The target is a polymer-forming protein from Azospirillaceae.

Target sequence, possibly one domain of the protein: MPTNDMRKLIVGREISLSGEIAACDILVVEGTVEAKLREGRAIEVTDSGLFKGSVEIDEADIGGRFEGDISVRGTLRVRSTGRIQGNIRYGVLEVEQGGLLVGTIETLTGESRARPVKEVEAVVATGTEE

Starting minibinder sequence: NYFDEENVLTMKLNVKPKTSDPRRAVRALYRTFEPFEDSLEKGENGVLRLDVNMTLASGKTFDFTAYAYREDGEFKFEIDEDSELYKELNQ

The predicted pose of the binder on its target:
Amino acid sequence: MPTNDMRKLIVGREISLSGEIAACDILVVEGTVEAKLREGRAIEVTDSGLFKGSVEIDEADIGGRFEGDISVRGTLRVRSTGRIQGNIRYGVLEVEQGGLLVGTIETLTGESRARPVKEVEAVVATGTEE
Amino acid sequence: NYFDEENVLTMKLNVKPKTSDPRRAVRALYRTFEPFEDSLEKGENGVLRLDVNMTLASGKTFDFTAYAYREDGEFKFEIDEDSELYKELNQ
């Protein structure tokens, strides 16, 4: 998304950050973040990244590790390197071959998301690895 | 939304950089928040205040306030001049 009017943080590989992350629209995690993120627009956890905690957000793109609670009002995309463990809720779920989701999963229903989506929602739980 | 009527947004953070060098640690914070400044302009879009507890890889800990904002097209990241961290950076 264009970000001239949005607040973006990029937590690099060299840093671990925890606490109260307020008023963050776009969060990119390349390092480690332990936080509660609410009212955000987008989160990306890159393949080097780790997010621990809880997230309520419009869009998510997980290529690294997520541990905890994630609630995505729109699309939760899990890349081939992505690993999510915990409680997972989403509007639309897109999982690339190799992506892993472990734990509990349920769909969200929202009137803005009642329109037809082209893909069937899927639950992938292996339980064999993190 | 993210700014109050006084145009100051505050975050309270614990930060653990992977270095024991305070200058490199501050550069990591600078890079973390530099993209945030695209939405900040002192007097227009506001100022980001950070209340930080930072633990270096050595275990040394600093408590400080920092301010991030844009002024005349330039990103500014200012650490409270009274902090132990500021004094260490300017020795």

Every structure and binding effect we discuss is computed rather than measured, and may be mistaken.

## Design 1: L9D

We begin with L9D, in the binder's first strand, and its predicted effect is neutral. Leu9 rests against the target's Ala23. Aspartate keeps that contact and adds a salt bridge to the target's Arg7, while binder Met11 settles against the target's Leu9 and Ile21. Perhaps the cost of taking a charged group partly out of water cancels these gains. The parent sequence, meaning our best so far, stays as it is.

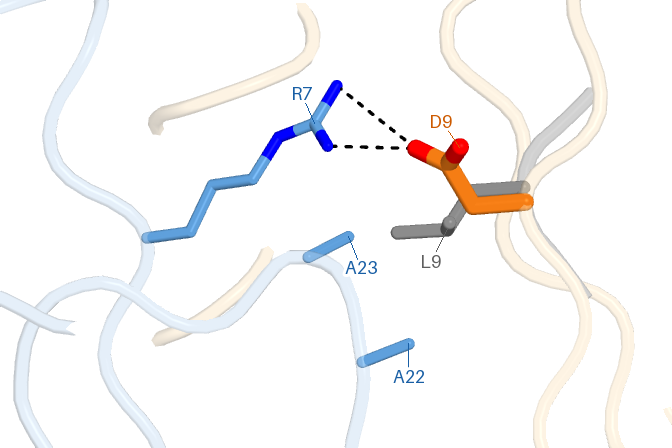
L9D near the target's Arg7, Ala22 and Ala23, with the old side chain gray, the new one orange and target residues blue. The close-ups each come from a single predicted structure, whose polar contacts are dashed; a bond that most other predictions lack is treated as absent in the text.

## Design 2: L13M

Further along that strand we make L13M, and the design is predicted to bind much worse. Leucine and methionine both lie against the target's Leu17, so the contacts alone don't explain the drop. One possibility is that compact, branched leucine fits a space that the longer, more flexible methionine cannot. We keep Leu13.

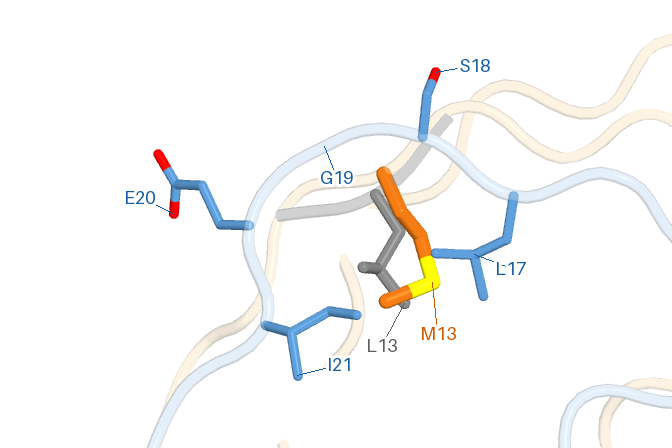
L13M alongside the target's Leu17 through Ile21.

## Design 3: P17A

Next comes P17A, near the end of the same strand. This mutation is expected to help. Neither proline nor alanine does more than graze the target's Glu14 and Ile15, but over in the first helix, binder Thr32 gains a hydrogen bond to the backbone of the target's Ile10. Proline's ring constrains the backbone, so removing it may let strand and helix seat more comfortably. This design becomes the parent sequence.

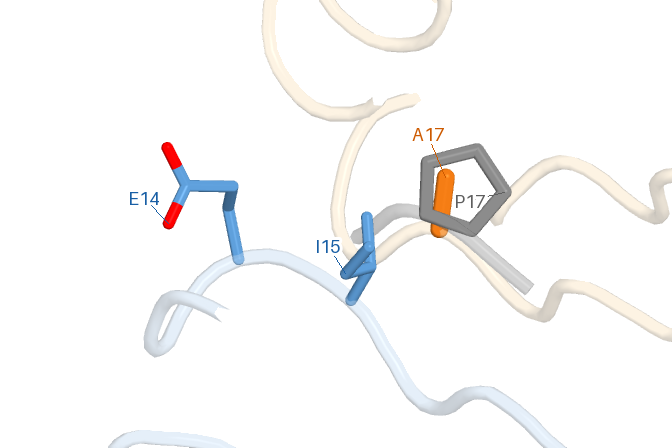
P17A next to the target's Glu14 and Ile15.

## Design 4: S39A

Now to the binder's first helix, where the predicted effect of S39A is positive. Serine only brushes the target's loop from Asn4 to Met6 and the adjoining Arg7, whereas alanine makes firm contact with Arg7. Alanine favors a helix and has no hydroxyl needing a partner, which plausibly suits a place against the target's arginine. We carry Ala39 forward along with Ala17.

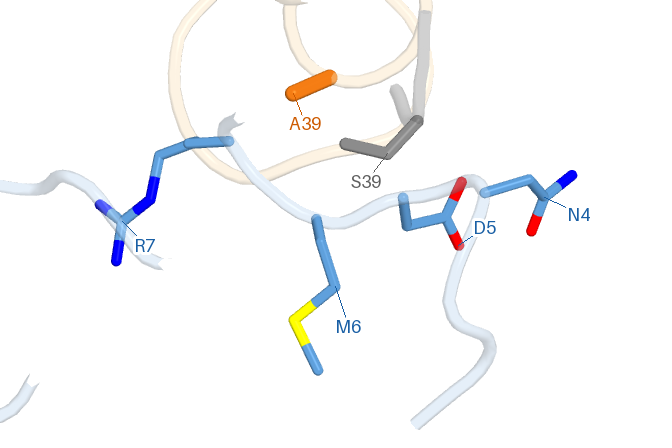
S39A facing the target's Asn4, Asp5, Met6 and Arg7.

## Design 5: D38K

One position back, D38K reverses a charge, and predicted binding is about the same. Asp38 sits at the fringe of the target's Asn4 and Asp5. You might imagine a lysine reaching for that aspartate, but it finds no lasting partner on the target. This side of the helix probably faces mostly water, and the parent sequence keeps Asp38.

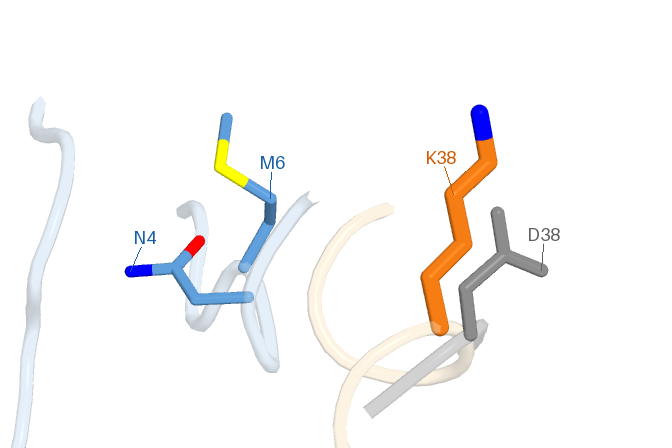
D38K with the target's Asn4 and Met6.

## Design 6: A28G

Earlier in the helix we have A28G, which is expected to hurt. Alanine and glycine both make only glancing contact with the target's Glu14 and Ile15, though binder Lys12 now loses its packing against the target's Glu20. Glycine makes a helix more flexible, so the cost may come from loosening the structure that holds other residues in place. Ala28 stays.

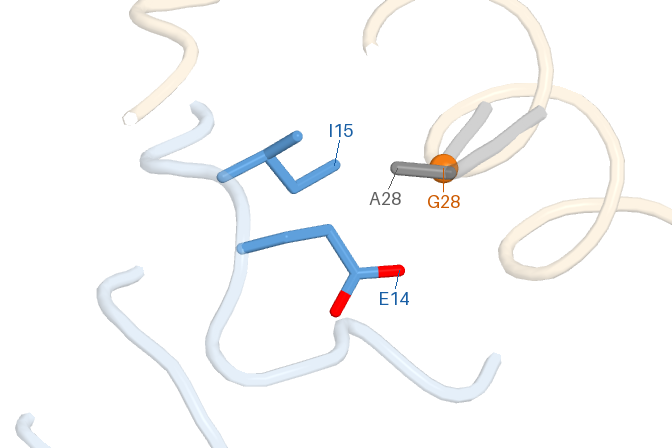
A28G near the target's Glu14 and Ile15.

## Design 7: N53H

With N53H we visit the binder's second strand, and the prediction is essentially unchanged. Neither asparagine nor histidine has a persistent contact with the target. Exchanging polar residues away from the interface seems to offer little, so we stay with the parent sequence.

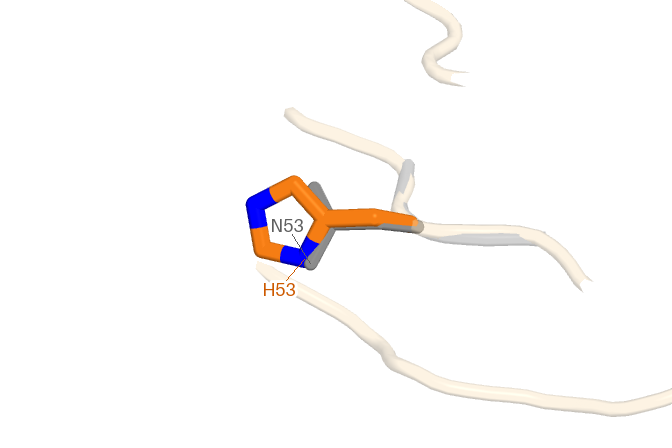
N53H, with no target residue close enough to be drawn.

## Design 8: K16L

Back on the first strand, K16L is expected neither to help nor to hurt. Lys16 pairs with the target's Ser16 through backbone hydrogen bonding. Leucine preserves that pairing and also leans on the serine, but a small polar residue presumably gives a hydrophobic side chain little to bury. We retain lysine.

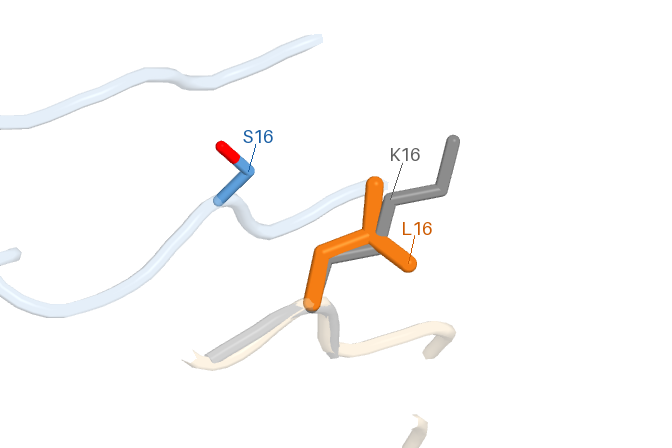
K16L opposite the target's Ser16.

## Design 9: R31S

What about R31S, in the first helix? Its predicted effect is negligible. Arg31 forms a salt bridge with the target's Glu14, while the much shorter serine merely skims the target's Ile10. Binder Lys12 also stops packing against the target's Glu20. Exposed salt bridges compete with water and often contribute little, which may be the case here. The parent sequence keeps its arginine.

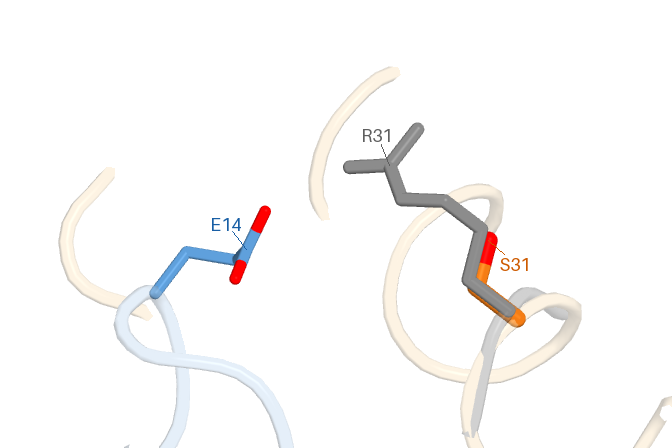
R31S with the target's Glu14.

## Design 10: A17E

We return to the first strand for A17E, and the predicted effect is strongly negative. Ala17 lies lightly against the target's Glu14 and Ile15. With glutamate, the binder has no reliable modelled placement, so we can't interpret its new contacts. A longer, negatively charged side chain might crowd this spot or repel Glu14. Of proline, alanine and glutamate, the small, uncharged residue without a ring fares best, and we keep it.

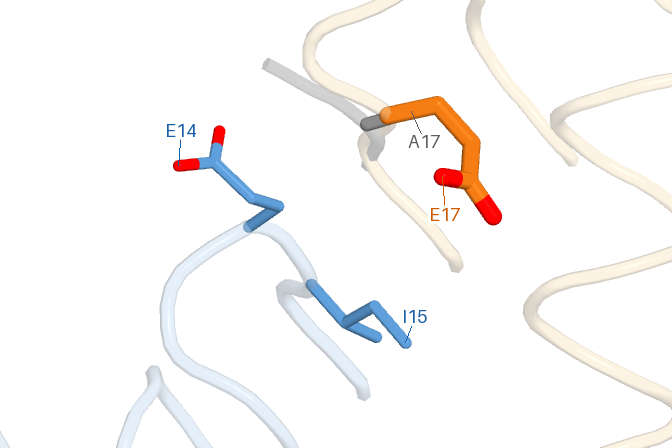
A17E beside the target's Glu14 and Ile15.

## Design 11: K42M

In the loop after the first helix, K42M leaves predicted binding about where it was. Lys42 has only a marginal contact with the target's Asp5, and methionine has no consistent contact at all. Apparently this positive charge is too peripheral to matter much. We leave the mutation behind.

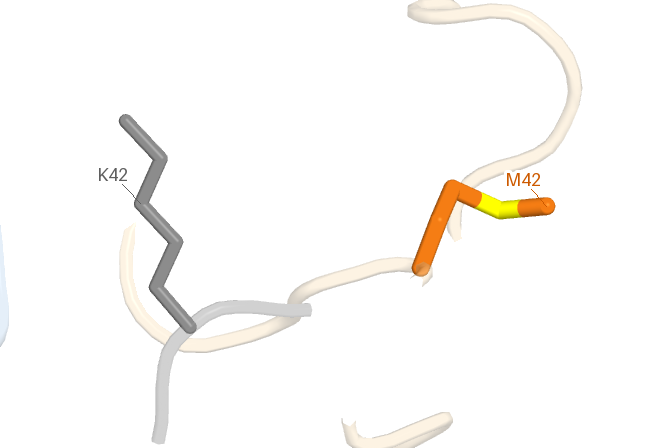
K42M, with the old binder superimposed on the new pose and no target residue near enough to draw.

## Design 12: M11R

Our next design carries M11R, in the first strand, and is predicted to bind far worse. Met11 lies loosely among the target's Leu9, Glu20 and Ala22. Arginine presses against Glu20 and hydrogen-bonds to the backbone of Ala22, and binder Lys12 gains a hydrogen bond to Glu20. Meanwhile, binder Leu9 loses its contact with the target's Ala23. A bulky charged group in these partly hydrophobic surroundings may cost more than the new bonds repay. Met11 remains.

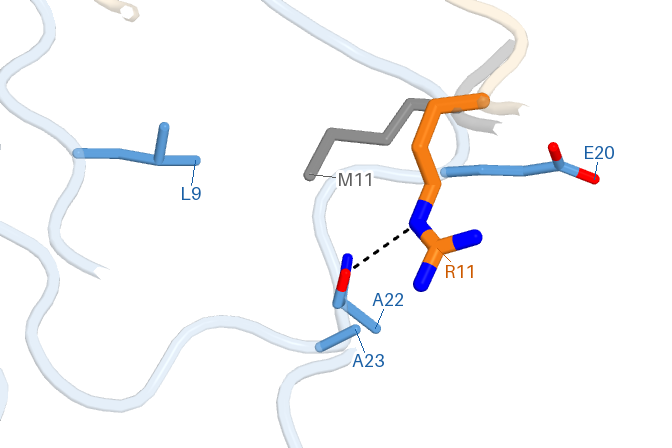
M11R among the target's Leu9, Glu20, Ala22 and Ala23.

## Design 13: F36Y

With F36Y, in the first helix, the design is predicted to bind better. Phe36 lies against the target's Arg7 and Leu9 and has a backbone hydrogen bond with the target's Lys8. Tyrosine keeps all of this, and its hydroxyl reaches the backbone of the target's Ala23. The likely advantage is a well-placed polar bond that sacrifices none of the aromatic packing. Tyr36 joins Ala17 and Ala39 in the parent sequence.

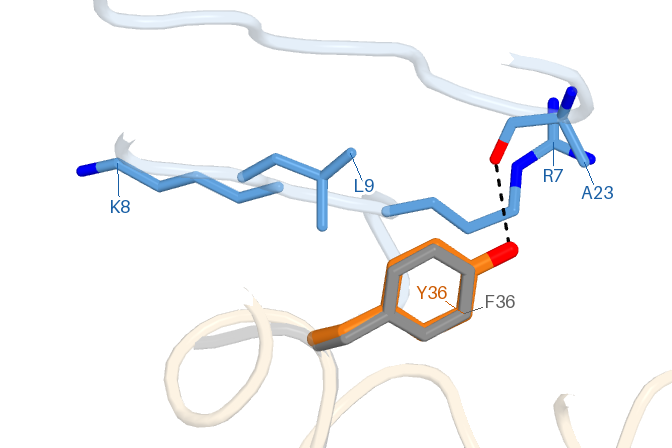
F36Y with the target's Arg7, Lys8, Leu9 and Ala23.

## Design 14: K18E

K18E reverses the charge just past the first strand, with no appreciable predicted effect. Lys18 hydrogen-bonds to the backbone of the target's Arg13 and meets the target's Glu14 through both packing and backbone pairing. Glutamate loses the Arg13 bond but keeps the Glu14 contacts, and binder Arg24 picks up a salt bridge to Glu14. Those changes may offset each other, or the preserved backbone pairing may simply matter most. We keep Lys18.

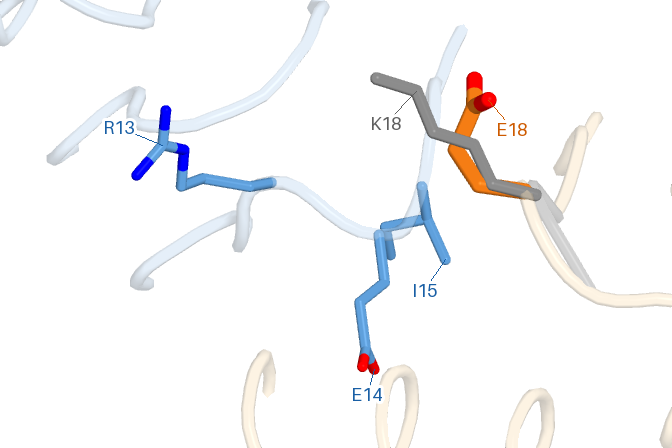
K18E near the target's Arg13, Glu14 and Ile15.

## Design 15: R24Q

Early in the first helix, R24Q makes little difference to predicted binding. In the parent sequence, Arg24 hardly reaches the target's Glu14, and glutamine has no stable contact with the target. Again, a positive charge near Glu14 appears dispensable. We don't adopt the mutation.

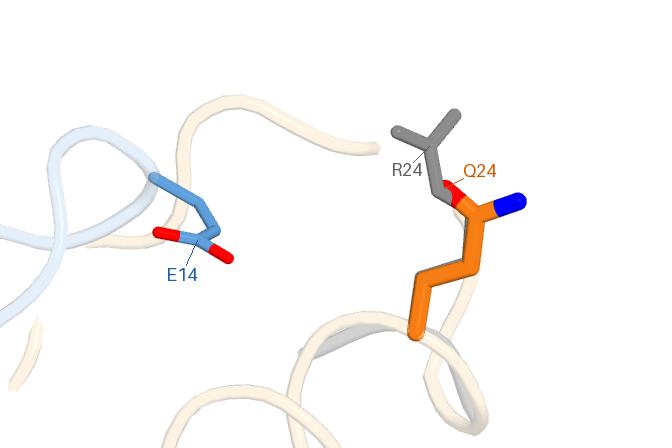
R24Q with the target's Glu14.

## Design 16: P35E

Later in that helix we try P35E, and the predicted effect is negative. Pro35 nestles against the target's Lys8 and Ile10. Glutamate still touches Ile10 and trades the Lys8 packing for a salt bridge, while binder Arg24 forms a salt bridge with the target's Glu14. Proline's compact, nonpolar ring may fit this surface better, or may shape the helix usefully, and the added charge pairs don't seem to compensate. Pro35 stays.

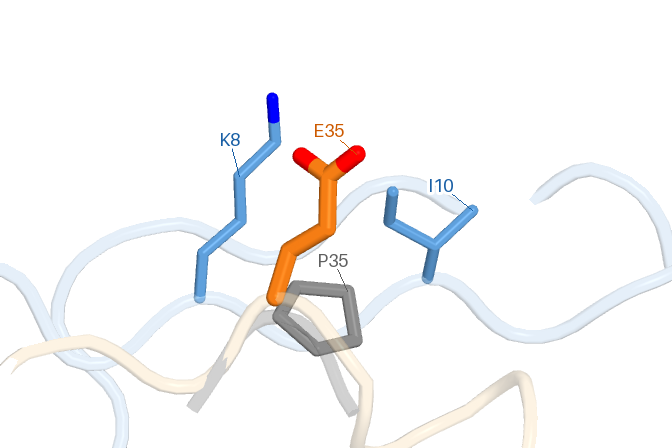
P35E against the target's Lys8 and Ile10.

## Design 17: K16V

Now take K16V, in the first strand, which is predicted to bind about as well as the parent sequence. Valine is comfortable in strands and keeps the backbone pairing with the target's Ser16, without adding a contact. Since lysine, leucine and valine all fare alike, this position probably contributes mainly through its backbone. Lysine stays.

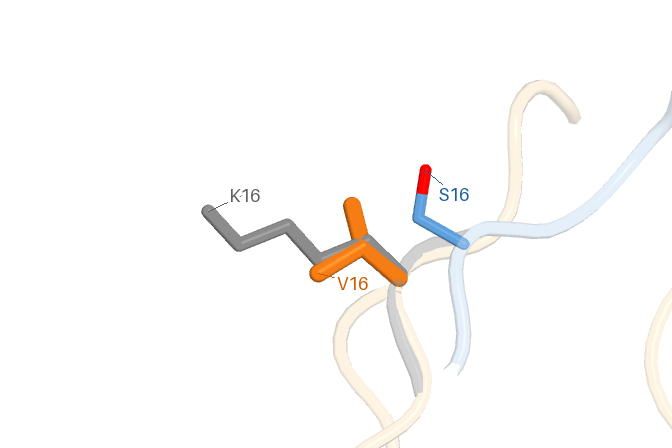
K16V across from the target's Ser16.

## What the target wants

The best design overall combines P17A, S39A and F36Y. It is predicted to bind far better than the starting sequence, with a confidently modelled interface.

Final binder sequence: NYFDEENVLTMKLNVKAKTSDPRRAVRALYRTFEPYEDALEKGENGVLRLDVNMTLASGKTFDFTAYAYREDGEFKFEIDEDSELYKELNQ

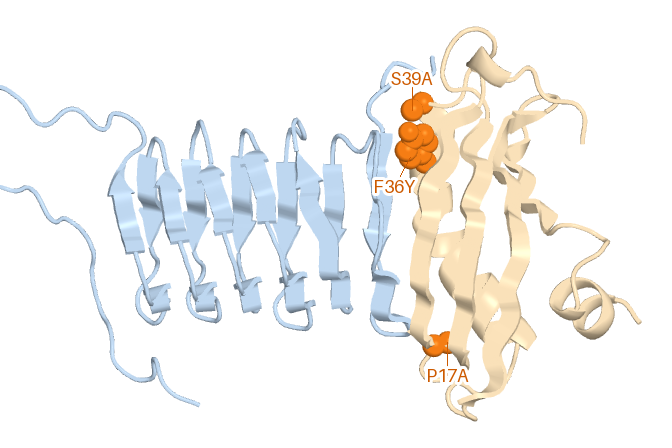
The whole final complex, with the target pale blue, the binder pale orange and the side chains that differ from the start as orange spheres.

The predictions favor a binder that holds this target with a strand and a helix. Along the strand and just past it, binder Lys12, Asn14, Lys16 and Lys18 pair backbone to backbone with the target's Glu20, Ser18, Ser16 and Glu14. The side chains at 16 and 18 tolerate the changes tried. Between the paired residues, binder Leu13 and Val15 meet the target's Leu17 and Ile15 with branched hydrophobic side chains, and leucine is strongly preferred to methionine at 13. The models also favor methionine over arginine at 11, and a small, uncharged alanine at 17.

On the helix, binder Thr32 meets the target's Ile10 and Val11, Phe33 covers the target's Leu9, and Pro35 fits against the target's Lys8 and Ile10. Position 36 does best with tyrosine, whose ring packs while its hydroxyl bonds to the backbone of the target's Ala23. Alanine is favored at 39, against the target's Asp5 and Arg7, and at 28, where it probably steadies the helix.

The predictions argue against long, charged side chains at binder positions 11, 17 and 35, and against glycine at 28. They give little reason to chase salt bridges or adjust charges around the rim. What they favor is intact backbone pairing, close nonpolar packing, and a hydrogen bond added where that packing survives.